# Substitutions in an antibody Fv against ribosomal protein bS6

The target is the bacterial small ribosomal subunit protein bS6.

Target sequence: MIRKYEACILIDPGLDHSELEEEINNILEILKSSGTNVVHHELWGRRTLMYPIKKKNEGYYYLFHFETTPDTLKKINDGLKHREKVLRTLILNIKEFPEFTKNGESESQ

Starting Fv, with VH and VL each numbered sequentially: VH: QVQLVQSGAEVRKPGASVKVSCKASGDSFNSYGLSWVRQAPGQGLEWMGSIAPFFNYRAYAQKFQGRVTITADESTSTAYMELSSLRSEDTAIYYCARGLGRSYRFPSWGKGTLVTVSS VL: DIQMTQSPSTLSASIGDRVTITCRASEGILFHLAWYQQKPGKAPKLLIYKADNLGSGAPSRFSGSGSGTDFTLTISSLQPDDFATYYCQQYFTDPITFGGGTKLEIK

Backbone model:
């Protein structure tokens, strides 16, 4: 069963632009190497956390939209939890992808 | 697009509290943030706070910290904003607003709830 | 906090004019800027997001430009329906902030 997912990935606020771009590429590699069809990814923004995560009070929230099987999610979570700069991963099964933009599709920030 | 239906106008005395509701229709409540923005008569837009429960996100503008509580009830697709210790300066239209999957812009707005604070 | 300075606060223009409204952020916000149109008694309507992307239902005579700190909204040929108040909004970092608004009036 192929299902649609939205992942919100919280990234260390201390990364500069180049380091953030590199970390996003690492995350994309984990998704793609798991046989996942990545449809879209986009920076939501830099947000204040309700409570600290790994001693950080804020972080970059990145959204990824992808299609895969439920069995593949364990591989994705395992790969992401080994990333030092990934503070948290939340994955939701969704019914429909949100509307995308040209900038969102081509962004590598 | 999500439709946002807000509760009706309220009149309150100074010192009281008010709780405004915003019911979302459509398929997207569980993955999106919801924000509260107010507008006093003849004034601009003022962000009060946002909530995105599935992302463990809740933030308030410093001005309202300690007086505002924003909550969400997923089972009814309804968000709430409660403002306490009301003052006459709190007389405003209170809007809820929601983005599609990426709560960084507000393509969907409720029609607003007028809250009047008068003696 | 990122302060959004919008200018002018009031603008008078005639139908058919090219109109430009500016918005300056106190810190860099990349392209995380939106423009809204608001008519009296109505909720704001999204016109532009990500600085230069036209929102669903917005007329093509609206365009946005800029990145970093300096942004503009342009109406290429003003129509009667365009007389309203316009707000910019940054959504890069908390707290989310709006510009003070530009009231566009008929000359």
């Amino acid at each position: 069963m192929i299902r649609k997912y939205e992942a919100c990935i919280l990234i260390d606020p201390g990364l500069d632009h180049s380091e953030l771009e590199e970390e996003i590429n690492n995350i994309l590699e984990i998704l793609k190497s798991s046989g996942t069809n990545v449809v879209h990814h986009e920076l939501w923004g830099r947000r204040t956390l309700m409570y600290p995560i790994k001693k950080k009070n804020e972080g970059y929230y990145y959204l990824f939209h992808f299609e895969t099987t439920p069995d593949t999610l364990k591989k994705i979570n395992d790969g992401l939890k080994h990333r030092e700069k990934v503070l948290r991963t939340l994955i939701l099964n969704i019914k429909e992808f949100p509307e995308f933009t040209k900038n969102g599709e081509s962004e590598s920030q | 697009q999500v439709q946002l239906v807000q509760s009706g106008a309220e009149v309150r005395k100074p010192g009281a509290s008010v709780k405004v509701s915003c019911k979302a229709s459509g398929d997207s409540f569980n993955s999106y943030g919801l924000s509260w923005v107010r507008q006093a008569p003849g004034q601009g837009l003022e962000w009060m706070g946002s909530i995105a429960p599935f992302f463990n996100y809740r933030a308030y503008a410093q001005k309202f910290q300690g007086r505002v509580t924003i909550t969400a009830d997923e089972s009814t697709s309804t968000a709430y904003m409660e403002l306490s210790s009301l003052r006459s300066e709190d007389t405003a239209i209170y809007y809820c607003a929601r983005g599609l999957g990426r709560s960084y812009r507000f393509p969907s707005w409720g029609k607003g709830t007028l809250v009047t604070v008068s003696s | 906090d990122i302060q959004m300075t919008q200018s002018p606060s009031t603008l008078s223009a005639s139908i058919g004019d090219r109109v430009t409204i500016t918005c300056r952020a106190s810190e860099g916000i990349l392209f995380h800027l939106a423009w809204y149109q608001q008519k009296p008694g109505k909720a704001p309507k999204l016109l532009i997001y990500k600085a230069d992307n036209l929102g669903s239902g917005a007329p093509s005579r609206f365009s946005g430009s800029g990145s970093g700190t300096d942004f503009t909204l342009t109406i290429s040929s003003l129509q009667p329906d365009d007389f309203a108040t316009y707000y910019c909004q940054q959504y890069f970092t908390d707290p989310i902030t709006f510009g003070g608004g530009t009231k566009l009036e008929i000359k």

Every structure here, and every gain, loss or lack of effect, is a computational estimate rather than a measurement.

## Round 1: VH F55Y

VH F55, in CDR-H2, lies against the target's strand residues C8 and L90 and makes a hydrogen bond to Y61 through the backbone. With tyrosine here, computed binding goes up, and the variant becomes the reference, the design on which further substitutions are made.

Y55 keeps the C8 and Y61 contacts, trades L90 for W44 and forms a hydrogen bond with target E6. The likely advantage is that the ring still covers nonpolar surface while its hydroxyl serves a nearby carboxylate.

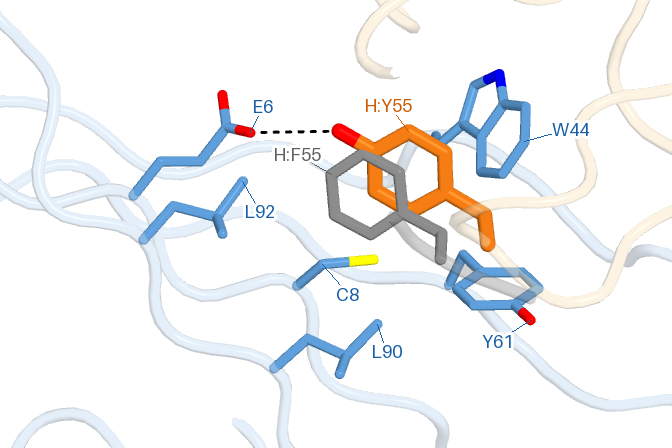
VH F55Y near target E6, C8, W44 and Y61, with the old side chain in gray, the new one in orange and target residues in blue. These views use one predicted model apiece and draw its polar contacts as dashes; the text goes by what most predictions agree on, which may be fewer bonds.

## Round 2: VL D94R

VL D94, in CDR-L3, makes a backbone-to-backbone hydrogen bond with target R46, a salt bridge and packing contact with R47, and hydrogen bonds to T48. Arginine scores far below the reference, so aspartate stays.

The variant cannot be placed on the target with confidence, leaving no new contacts to interpret. A positive charge beside the target's R46 and R47 would plausibly turn attraction into repulsion.

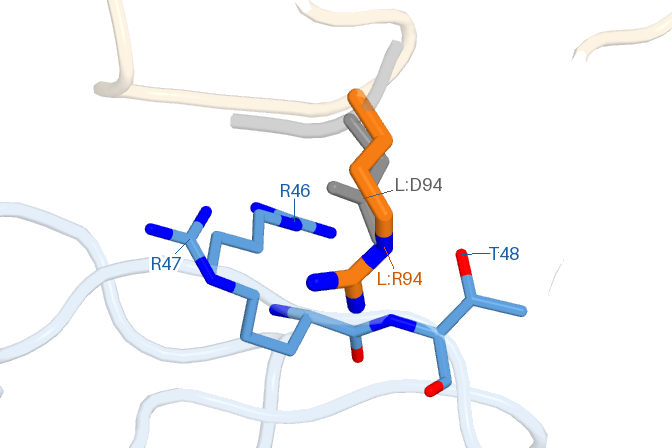
VL D94R, overlaid on the reference pose, with target R46, R47 and T48.

## Round 3: VH A52L + VL Y91D

VH A52, in CDR-H2, has no consistent contact with the target, while VL Y91, in CDR-L3, makes a backbone hydrogen bond with target R47. The pair is predicted to be advantageous, and both are carried forward.

L52 reaches target W44, and D91 preserves the R47 bond. The pose also shifts: VH F54 gains target I94 and VH Y57 bonds to the T48 backbone, while the contacts of VH Y57 with R47, VH R58 with M50 and the hydrogen bond of VL H32 to L43 disappear. Leucine on an indole ring and an acid near an arginine are both reasonable, and this round cannot separate them.

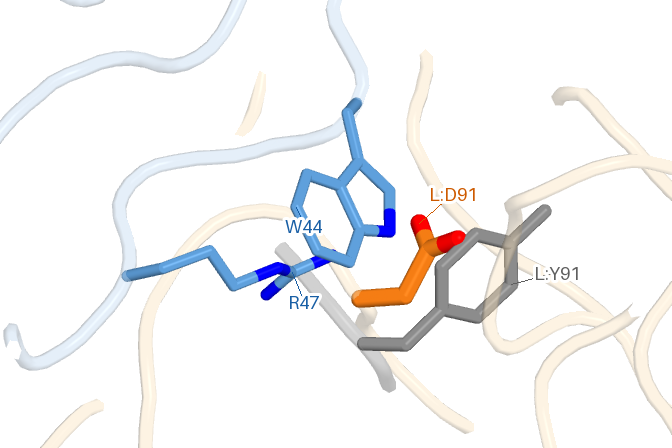
The VL Y91D substitution, shown with target W44 and R47.

## Round 4: VL F31N + N53S

VL F31, in CDR-L1, rests on E107 and Q109 at the target's C-terminal end. VL N53, in CDR-L2, has no persistent partner. The double variant scores above the reference and replaces it.

Neither new residue holds a steady contact, so the interface does not explain the gain. An aromatic ring may be worth little against that polar tail, but neither substitution can be credited individually.

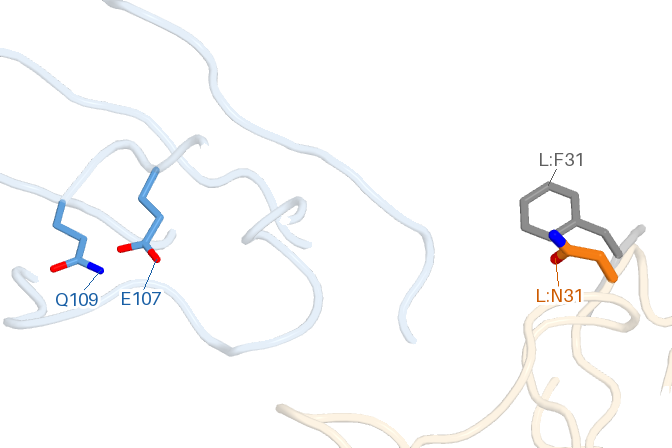
VL F31N beside target E107 and Q109.

## Round 5: VH F54D

VH F54, in CDR-H2, leans on target L92 and I94. Aspartate is predicted to be tolerated, with essentially no change, and the reference keeps phenylalanine.

D54 still touches L92 but lets go of I94. Meanwhile VH Y55 picks up W44 and L63, and VH R102 packs against W44. Either these neighbors compensate, or the ring at 54 contributes less than its hydrophobic partners suggest.

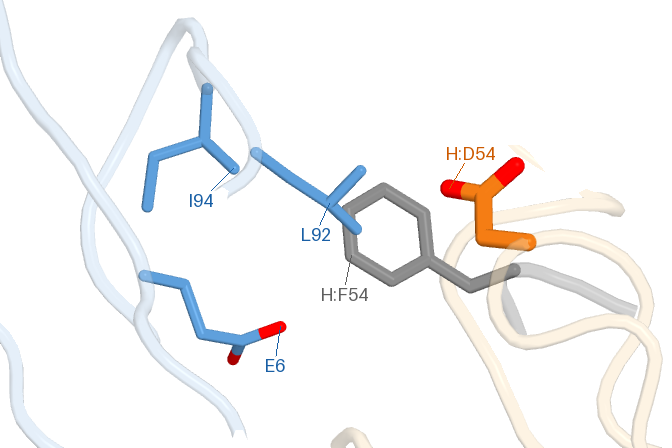
VH F54D with target E6, L92 and I94.

## Round 6: VL D94Q

VL D94 pairs with the charge of target R47 and hydrogen-bonds to the backbone on either side of it. Glutamine is expected to hurt and is not adopted.

This is an informative comparison, because Q94 retains the R46 backbone bond, the packing on R47 and hydrogen bonding to T48. What it lacks is the salt bridge. Added contacts from VH Y55 to target E6 and VL F92 to R47 do not make up the difference, which suggests that the negative charge itself matters.

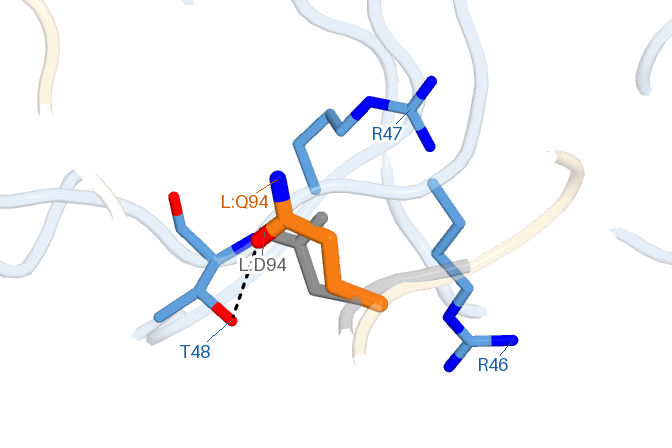
VL D94Q against target R46, R47 and T48.

## Round 7: VH F54Y + G101L

VH F54 covers target L92 and I94, and VH G101, in CDR-H3, only grazes P98. Computed binding drops sharply with the two substitutions, and both are discarded.

Y54 keeps L92 alone, and L101 merely brushes W44 and L63. The pose moves, with VH R58 taking over target M50 from VH Y57. Replacing a glycine may strain the loop or crowd the interface, and the tolerance of aspartate at 54 makes that a tempting explanation, but tyrosine could also be responsible.

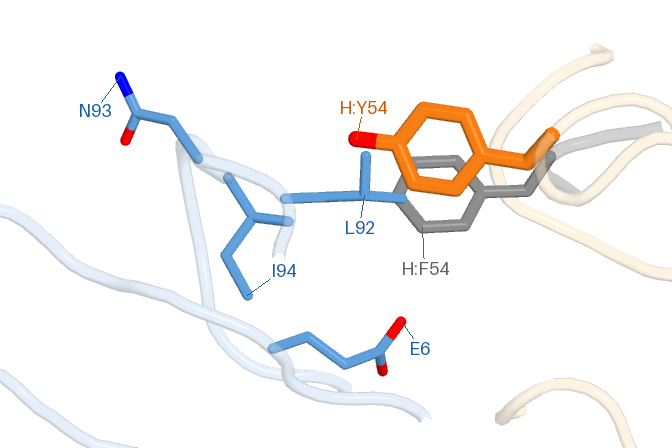
VH F54Y among target E6, L92, N93 and I94.

## Round 8: VH R102V

VH R102, in CDR-H3, forms a salt bridge with target E6, makes a backbone hydrogen bond with W44 and lies along L63 and P98. Valine is predicted to be severely damaging, so arginine remains.

V102 keeps the backbone bond and packs against W44 and L63, but loses E6 and P98. VH Y57 also leaves M50, and a new salt bridge from VH R105 to target E42 does not rescue the variant. The site appears to need both the reach and the charge of arginine.

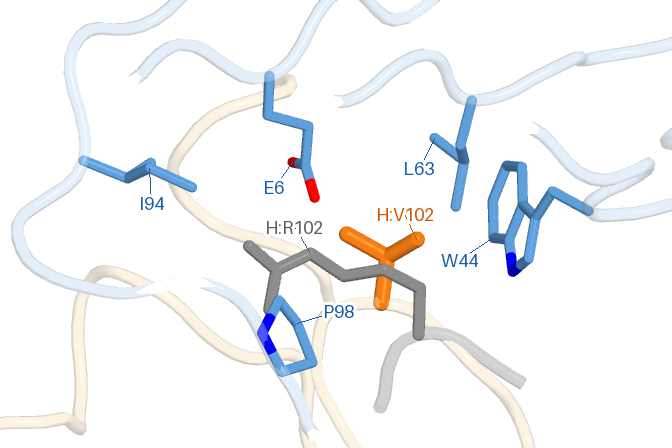
VH R102V surrounded by target E6, W44, L63, I94 and P98.

## Round 9: VL D94Y

VL D94 engages target R46, R47 and T48 through its backbone and carboxylate. With tyrosine, the design scores far below the reference, which is unchanged.

Y94 only packs on R47, although VL F92 gains a backbone hydrogen bond with that residue. Glutamine gave up the salt bridge, whereas tyrosine gives up the R46 and T48 hydrogen bonds as well, which probably accounts for the larger penalty.

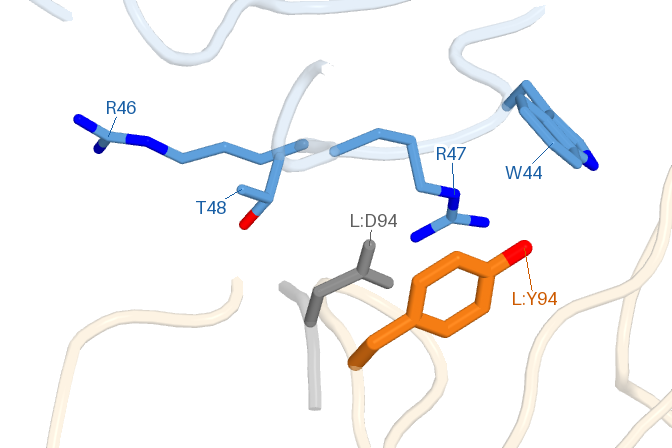
VL D94Y with target W44, R46, R47 and T48.

## Round 10: VL T93A

VL T93, in CDR-L3, sits against target R46. Trimming it to alanine is expected to help, and this variant becomes the reference.

A93 still contacts R46, and the adjacent VL F92 now reaches target Y60. Removing a β-branched side chain may let the loop settle more closely against the target's strands.

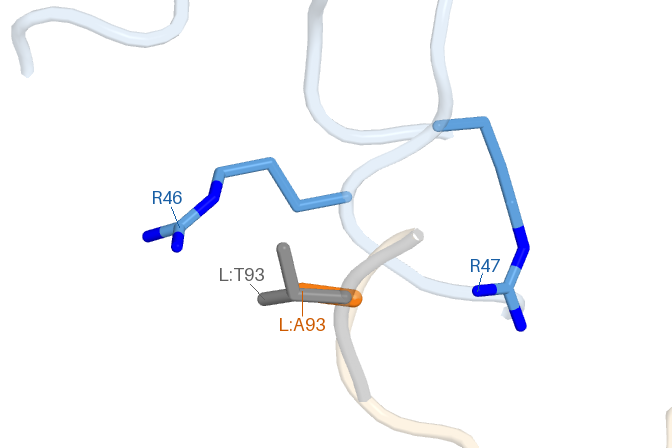
VL T93A next to target R46 and R47.

## Round 11: VH S103A

VH S103, in CDR-H3, makes only glancing contact with target W44. Alanine scores level with the reference and is not taken up.

A103 just brushes W44 and F100, and VL K50 gains a salt bridge to target E42. The serine hydroxyl seems dispensable, as one would expect for a group with no hydrogen-bonding partner on the target.

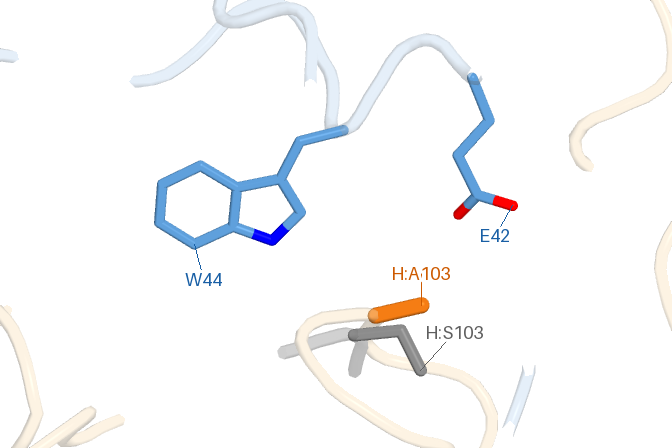
VH S103A near target E42 and W44.

## Round 12: VH S103R

Arginine now replaces the same VH serine at the edge of target W44. Computed binding goes down, and serine is retained.

R103 packs more fully on W44 but forms no salt bridge with the nearby target E42. Since serine and alanine are interchangeable here, the likely cost is accommodating a long, charged side chain without a counter-charge.

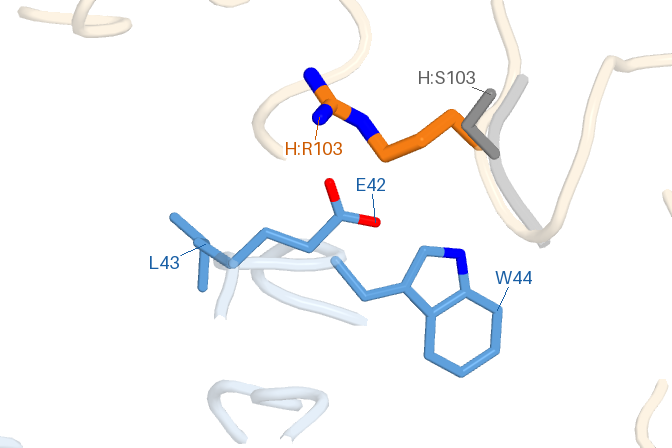
VH S103R alongside target E42, L43 and W44.

## Round 13: VH L52R + VL N31F

VH L52 packs against target W44, while VL N31 hardly touches E107. The combination is predicted to be strongly damaging, and neither substitution is kept.

R52 remains on W44, and the restored F31 only skims target N103. These contacts change too little to explain the loss. A charge may be unwelcome at the leucine's site, but the return of phenylalanine also undoes part of round 4, so the cause is unresolved.

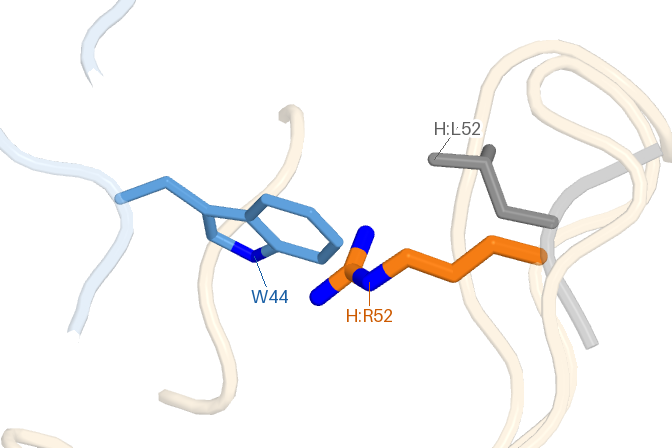
VH L52R against target W44.

## Round 14: VL D94Y + I96F

VL D94 holds its polar network with target R46, R47 and T48, and VL I96, also in CDR-L3, lightly touches R47. The variant falls far below the reference in predicted binding and is set aside.

Both new rings pack on R47, but the salt bridge and hydrogen bonds of position 94 are gone, and VH Y104 loses its R47 contact. D94Y alone was already very costly, so we learn only that I96F does not rescue it.

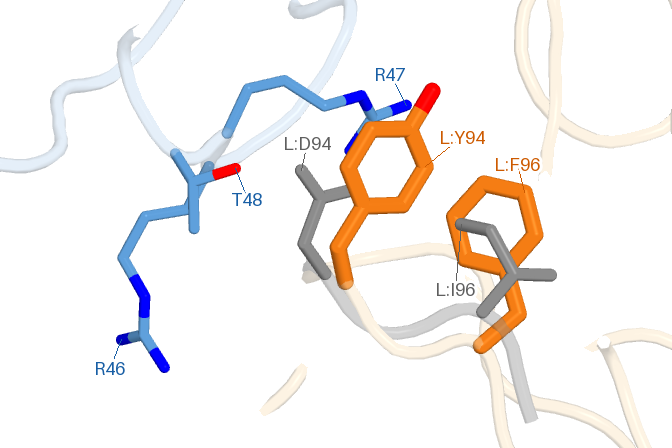
VL D94Y + I96F around target R46, R47 and T48.

## Round 15: VL D91Y

VL D91 makes a backbone hydrogen bond with target R47. Restoring the original tyrosine leaves computed binding about the same, and the reference keeps aspartate.

Y91 makes the same bond, while VL H32 recovers its hydrogen bond to the target's L43 backbone and VH R102 packs on W44. The side chain at 91 seems to matter little. That points to VH A52L as the likelier source of the gain in round 3, although the background has since changed.

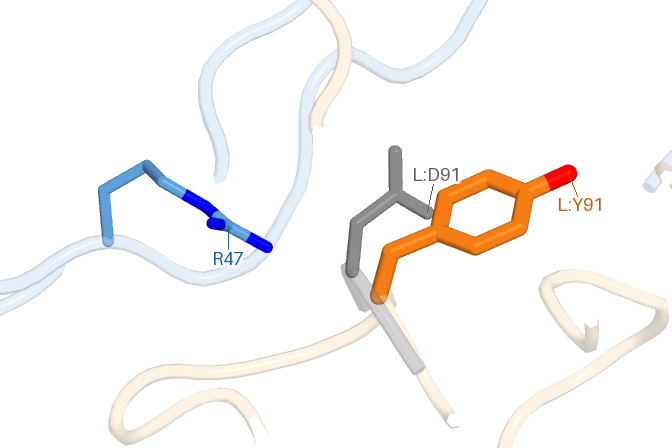
VL D91Y beside target R47.

## Round 16: VH L52M + R102H

VH L52 rests on target W44, and VH R102 bridges to E6 while contacting W44 and L63. Together the substitutions are expected to hurt, so the reference stands.

M52 stays on W44. H102 keeps the W44 and L63 contacts, but meets E6 through packing and a hydrogen bond instead of a salt bridge. A weaker interaction with E6 would fit the valine result, though methionine may share in the loss.

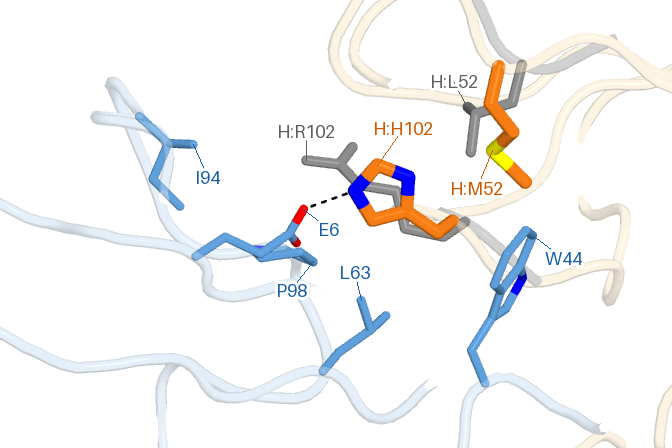
VH L52M + R102H with target E6, W44, L63, I94 and P98.

## The resulting design

The best design overall is the reference established in round 10, carrying VH A52L + F55Y and VL F31N + N53S + Y91D + T93A. It scores far above the starting Fv, and its interface is predicted with confidence.

Final sequence: VH: QVQLVQSGAEVRKPGASVKVSCKASGDSFNSYGLSWVRQAPGQGLEWMGSILPFYNYRAYAQKFQGRVTITADESTSTAYMELSSLRSEDTAIYYCARGLGRSYRFPSWGKGTLVTVSS VL: DIQMTQSPSTLSASIGDRVTITCRASEGILNHLAWYQQKPGKAPKLLIYKADSLGSGAPSRFSGSGSGTDFTLTISSLQPDDFATYYCQQDFADPITFGGGTKLEIK

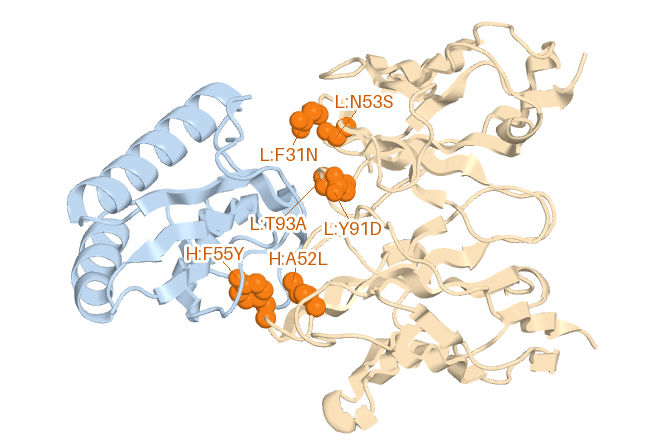
The whole final complex, with the target in pale blue, the Fv in pale orange and side chains that differ from the start as orange spheres.

## What bS6 wants from a binder

The predictions favor complementary charges at two sites on the target's strands. VL 94 should be aspartate, pairing with target R47 and hydrogen-bonding to R46 and T48. VH 102 should be arginine, reaching across target L63 to E6.

Around these anchors, the models prefer tyrosine at VH 55, which combines a bond to target E6 with nonpolar packing, and probably leucine at VH 52 against target W44. Alanine is favored at VL 93, where it accompanies VL F92 packing on target H17, L43 and Y60. VH 103 is best left small, while VH 54 accepts phenylalanine or aspartate and VL 91 tyrosine or aspartate.

The predictions argue against neutralizing or reversing the charge at VL 94, replacing VH R102 with a short hydrophobe, and putting arginine at VH 103. Bulk at VH 101 and charge at VH 52 are also suspect, though each appears only alongside another substitution.